Researcher: A phenylalanine sits among small side chains and arginines on one helix of our site. The target is the anti-sigma F factor antagonist from Bacillota, and the binder is a 79-residue minibinder.

Target sequence: MSAMECELVGQSLIVRLSGELDLVAAARFKETVEELLDRRPIRHLYVNLSQVTFVDSAFLGSLFGRYRRISREGGRVGVIGVPPQVRSALELSGVFRTMEEFRTEEEALSAGGAGRGAGEGAV

Starting binder: PTEEEKKKSFEFMISDFIEDNDLTYKQIKKAAKKFRRRMLGLPDDDDEVDDDEVEENLKFILENPFLFAGALVEALKSQ

Here is the predicted structure of the unmutated complex.
């Protein structure tokens, strides 16, 4: 079981995911993010994984697909709050060799220049 | 996850890579063969991938899906 919430801050899309990211979550992530990318001026994608308990290859493929689309246009992609139980899967699949890692959403937004202000209170 | 669930997740990932990168099924089969041979310490082999070989490569990938995902991404970045 999984849930997804999206927030657009400037040109940065934050996607908050929770639960087990399997085939169903992968398909929903792809569909929702692709629709937003088609309709809105999104330059950066940040995926908050802090409440995620499991990922599979379908989700990682879905994540890499959006990474490639955004990177082709010069944008940034990052993952936020990676919990210990999924870190190994992200390491093995090369997420940390391709995407940025952040502790908080404020840290990610500051890196992308979206600028909701300082990240001093993000923790 | 069951073996069928792993296969469906892998198929979704592969379909997504094909769609996003204008790849052919033949290119994916070659990448899978190259991945398995490298993991086994064997030299690269450019021969065409037959049906029995596809099944062996798939079985190996399903035991190492995260590593294969990473290998695909790295191979595409170097083009």

Modeller: That is the target's F64, and the binder meets the surrounding surface with helices 1 and 4. Every structure and outcome here is computed, not measured.

Researcher: How does a candidate fare with F10L in the binder's helix 1 and F66M in helix 4?

Modeller: Predicted binding is about the same, so the start remains the running best. Either residue at 10 only grazes target S57. M66 keeps the phenylalanine's contacts with target D56, L60 and A89, and trades L92 for V55 and S57.

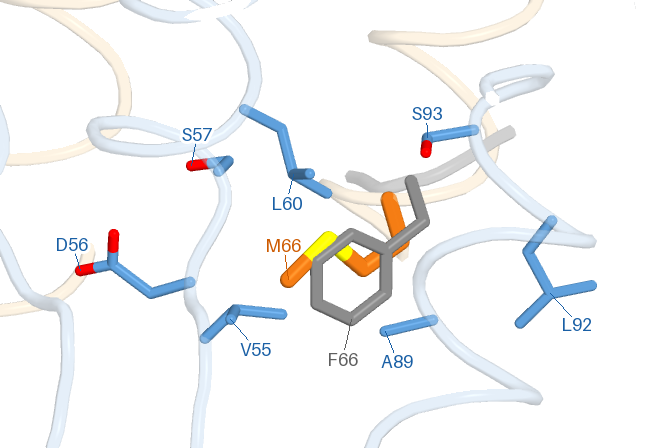
F66M is shown with the old side chain gray, the new one orange, and target residues including L60, A89 and L92 blue. The close-ups each come from a single predicted structure, whose polar contacts are dashed; the text follows the consensus of the predictions, so the two can differ.

Researcher: What about N21G, in the loop after helix 1?

Modeller: It is superior by the score and becomes the running best. Glycine gives up the asparagine's hydrogen bonds to target R68 and R72, but binder D22 now forms salt bridges with both, and binder A69 settles against target S93. A more flexible backbone may allow this adjustment.

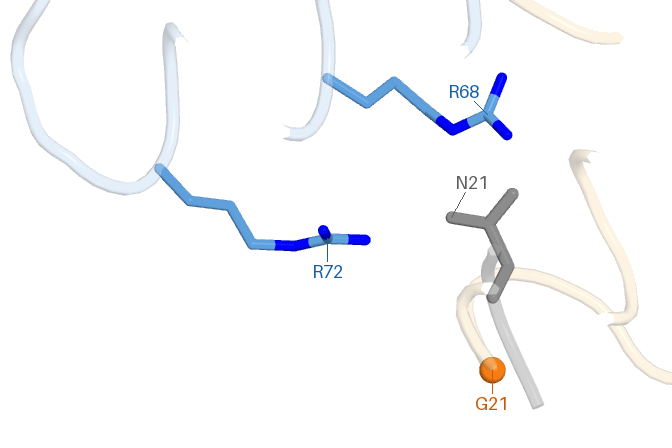
N21G is shown with target R68 and R72.

Researcher: And F66R with A69T, both in helix 4?

Modeller: The pair is predicted to impair binding and is dropped. Arginine hydrogen-bonds to the backbone of target V55 but loses the ring's packing against D56 and L92, while threonine adds contact with target F64. A charge in this greasy patch may be costly, though neither change is isolated.

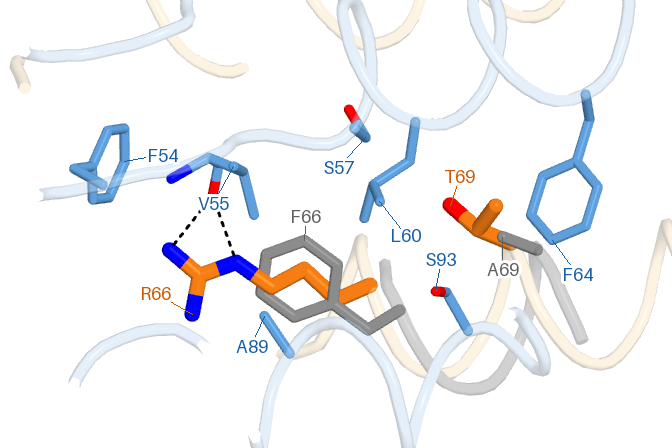
F66R and A69T are shown with target V55, L60, F64, A89 and S93.

Researcher: What does L67A do on the same helix?

Modeller: It is level by the score and is not kept. Leucine rests against target L92, which alanine scarcely reaches, so that contact seems to matter little.

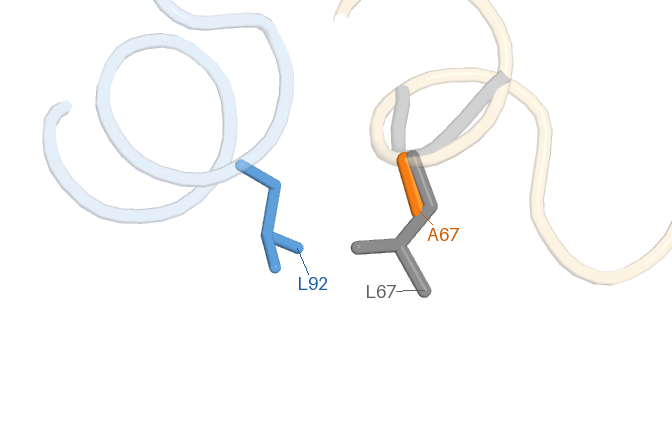
L67A is shown with target L92.

Researcher: How about D16E in helix 1?

Modeller: Predicted binding is far stronger, and the change is carried forward. Both acids form salt bridges with target K30 and R66, but glutamate, one carbon longer, also lies against G61 and S62. Binder F12 gains contact with target S62, and binder F17 with target F64. The extra reach probably lets the helix seat better.

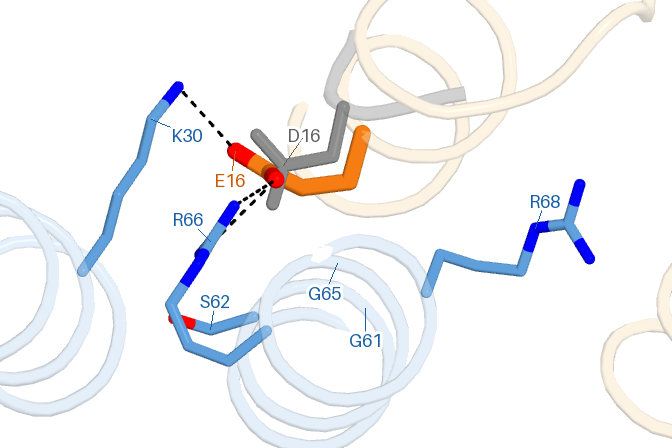
D16E is shown with target K30, G61, S62 and R66.

Researcher: And S9Q, earlier in that helix?

Modeller: It leaves predicted binding much as it is, so serine stays. Glutamine preserves the hydrogen bond to target D56 and the contact with A58, and its added packing against D56 brings no evident benefit.

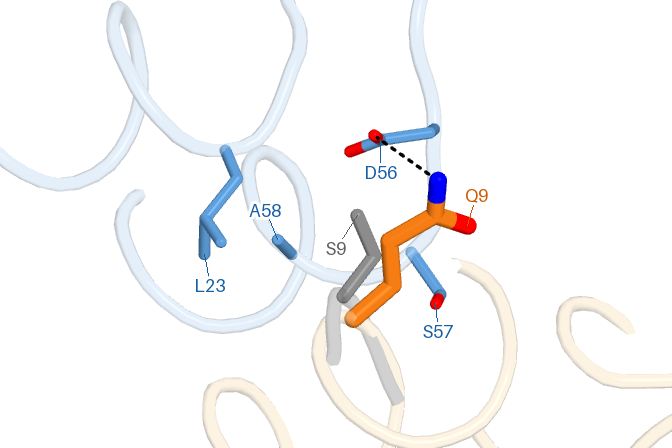
S9Q is shown with target D56, S57 and A58.

Researcher: What if S9V comes with G70V in helix 4?

Modeller: That candidate is far inferior by the score and is set aside. It cannot be placed reliably on the target, so there are no new contacts to read. Valine cannot make serine's hydrogen bond to target D56, and at 70 it might crowd target L92, S93 and G94. Either change could be responsible.

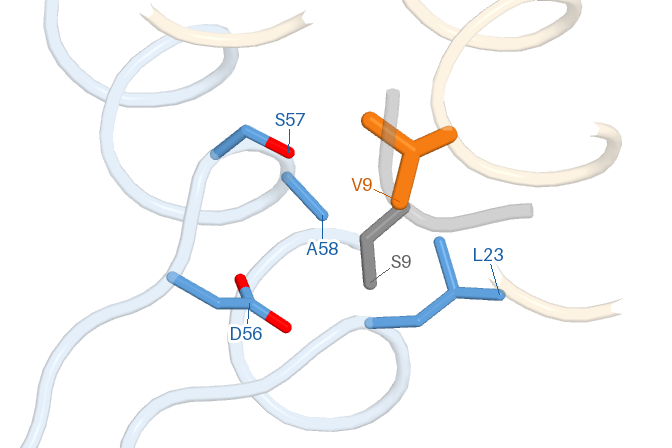
S9V is shown with target L23, D56, S57 and A58.

Researcher: What happens with E16Q?

Modeller: Predicted binding hardly moves, and the running best keeps glutamate. Glutamine loses both salt bridges but still lies against target K30 and G61 and hydrogen-bonds to R66. This suggests that length matters more than charge here.

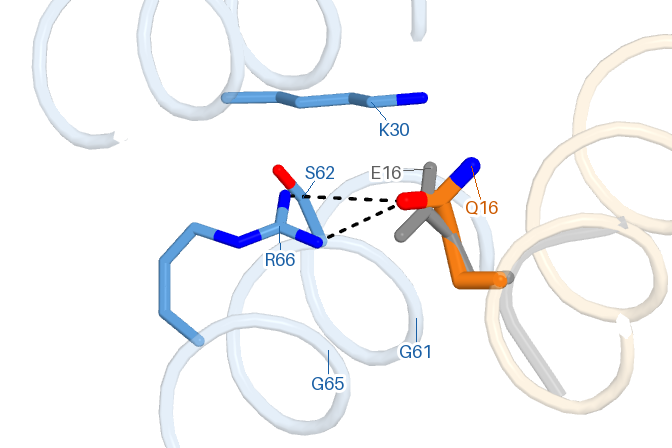
E16Q is shown with target K30, G61, S62 and R66.

Researcher: How do D22L in the loop and K77L in helix 4 fare?

Modeller: Together they are predicted to improve binding, and both join the running best. By this stage binder D22 only brushes target R68 and R72, as binder K77 does target R97. L22 instead nestles against target F64 and R68, and L77 against target T98, while the backbone of binder G21 hydrogen-bonds to R68. Trading loosely engaged charges for nonpolar packing plausibly helps, but the credit cannot be divided.

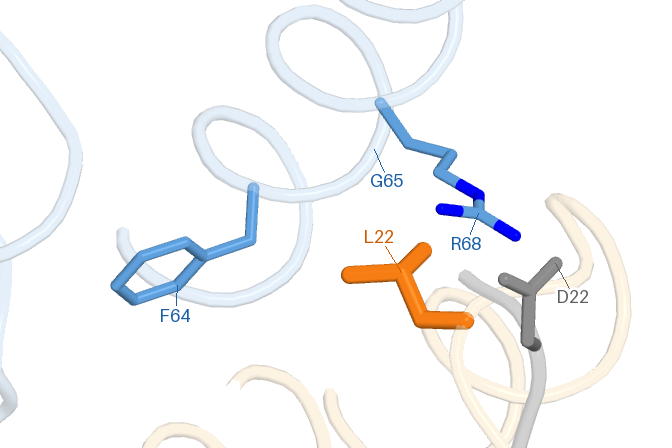
D22L is shown with target F64, G65 and R68, with the old binder laid onto the new pose.

Researcher: What about A69Y in helix 4?

Modeller: Predicted binding is far weaker, so alanine stays. Alanine touches target S93, while tyrosine also reaches L60 and F64 and hydrogen-bonds to the L60 backbone. However, binder S9 and D20 lose their packing against target A58 and G65, respectively. The bulky ring may push helix 1 out of place.

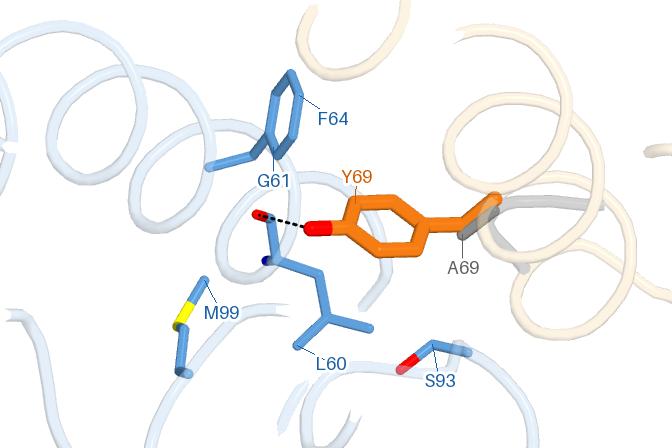
A69Y is shown with target L60, F64 and S93.

Researcher: And F10A in helix 1?

Modeller: By the score it is about equal, and it is not kept. The hydrogen bond from this position to target S57 uses the binder's backbone and survives the change, so the ring appears dispensable.

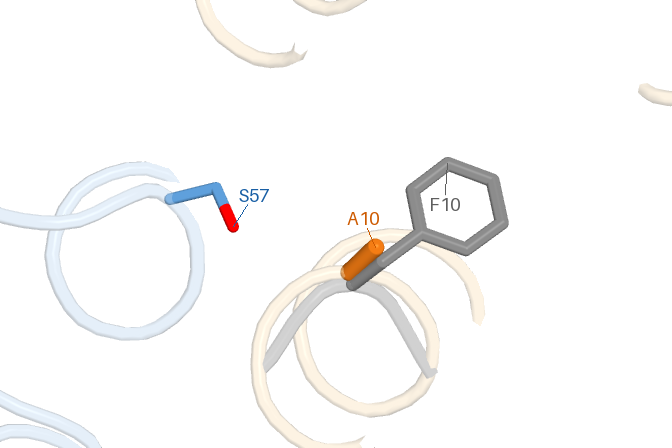
F10A is shown with target S57.

Researcher: What does E16D do alongside E74R in helix 4?

Modeller: This candidate is inferior by the score and is dropped. Aspartate keeps the salt bridges to target K30 and R66, but binder F12 loses contact with target S62. At 74, a marginal contact with target R97 becomes a close approach of two positive charges. Both the shorter reach and the repulsion could contribute.

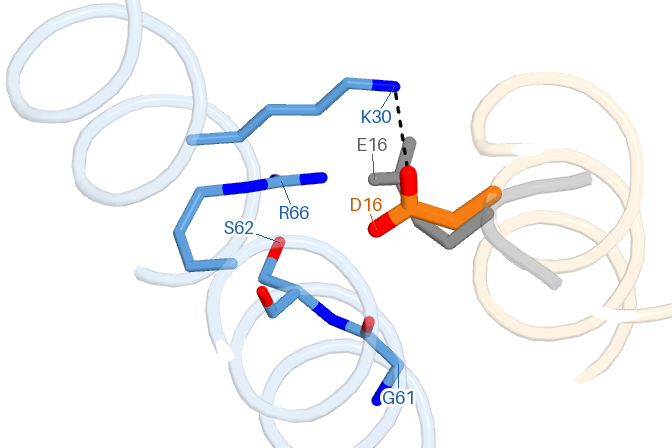
E16D is shown with target K30, G61, S62 and R66.

Researcher: How does A69Q compare with the running best?

Modeller: It is predicted to impair binding, so it is left out. Glutamine adds target L60 to the S93 contact, but binder S9 comes away from target A58, and binder G21 loses its hydrogen bond to target R68. As with tyrosine, extra bulk seems to disturb contacts elsewhere.

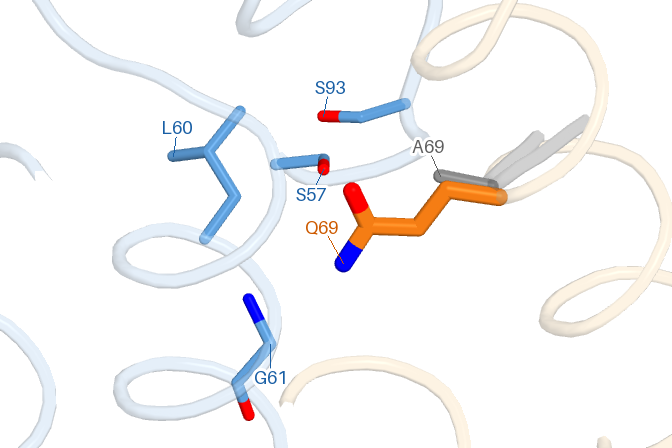
A69Q is shown with target S57, L60, G61 and S93.

Researcher: And L22F in the loop?

Modeller: Predicted binding is weaker, and leucine stays. Both side chains lie against target F64 and R68. With the ring, binder G21 loses its backbone hydrogen bond to R68, while binder D20 gains one to target R72. The loop may shift unfavorably, but the contacts alone do not explain the result.

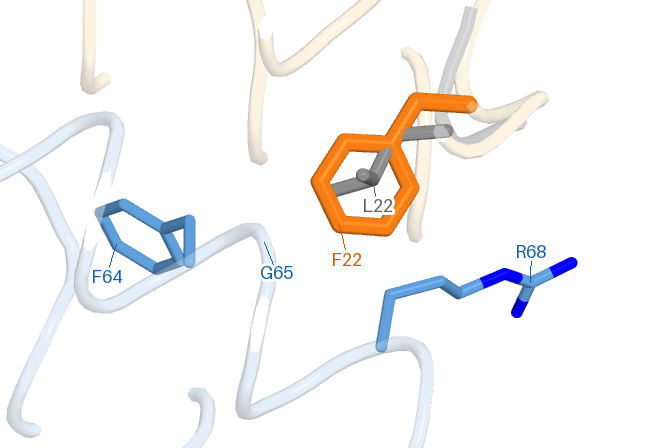
L22F is shown with target F64, G65 and R68.

Researcher: What about F17T in helix 1?

Modeller: The change is inferior by the score and is not kept. Phenylalanine leans on target F64, whereas threonine makes no lasting contact. Binder F12 and E16 also lose target S62 and G61, respectively, so the ring probably helps steady the helix.

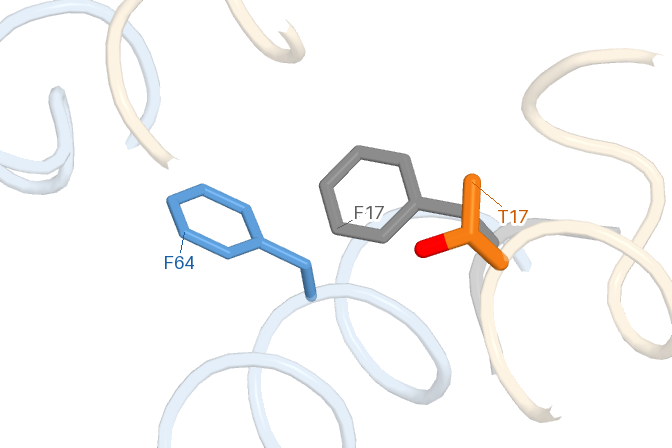
F17T is shown with target F64.

Researcher: How does K8R fare in the same helix?

Modeller: Predicted binding is essentially unchanged, so lysine stays. Either side chain only skims target L23, as expected at the edge of an interface.

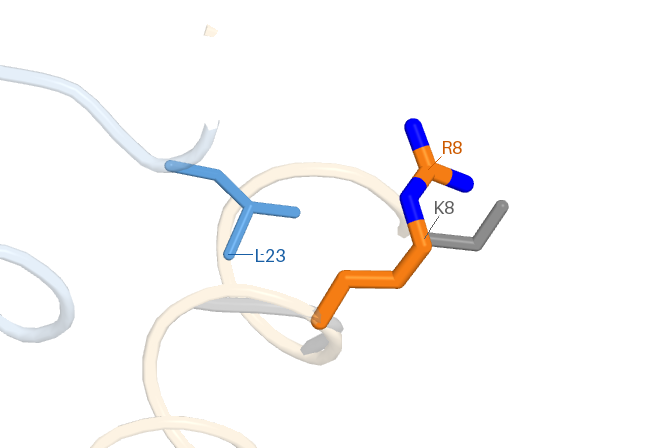
K8R is shown with target L23.

Researcher: And P65S with A69D in helix 4?

Modeller: They are predicted to impair binding severely, and neither is kept. Serine loses proline's faint contact with target S57, while aspartate hydrogen-bonds to S57 and still touches S93. Burying a charge may outweigh that bond, though losing proline could also unsettle the helix.

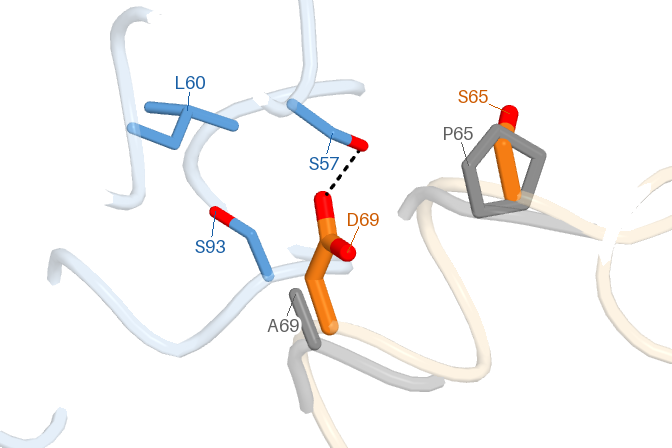
A69D and P65S are shown with target S57, L60 and S93.

Researcher: Which candidate is best overall?

Modeller: The one carrying D16E, N21G, D22L and K77L. Its predicted binding is far stronger than the start's, and its interface is modelled with confidence.

Final binder: PTEEEKKKSFEFMISEFIEDGLLTYKQIKKAAKKFRRRMLGLPDDDDEVDDDEVEENLKFILENPFLFAGALVEALLSQ

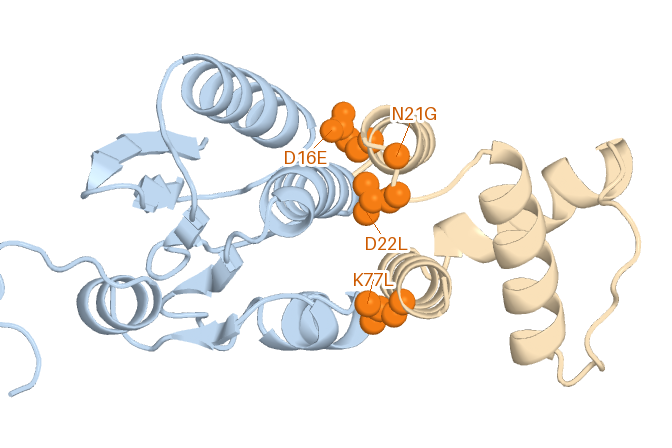
The whole final complex is shown with the target pale blue, the binder pale orange, and side chains that differ from the start as orange spheres.

Researcher: What does this target want from a binder?

Modeller: On helix 1, the predictions favor glutamate or glutamine at 16, long enough to lie across target K30 and G61 while reaching R66, and phenylalanine at 17 against target F64. They favor glycine at 21, and leucines at 22 and 77, judged as a pair, against target F64, R68 and T98.

Binder F12 covers target L23, A26 and A27, though it is never varied. Binder F66 covers target L60, A89 and L92, and methionine appears tolerated in its place. The changes at 8, 10 and 67 matter little.

The predictions also favor keeping 69 as small as alanine and avoiding phenylalanine at 22. Less certainly, because the changes come in pairs, they disfavor arginine at 66 or 74, aspartate at 69, and valine at 9 or 70.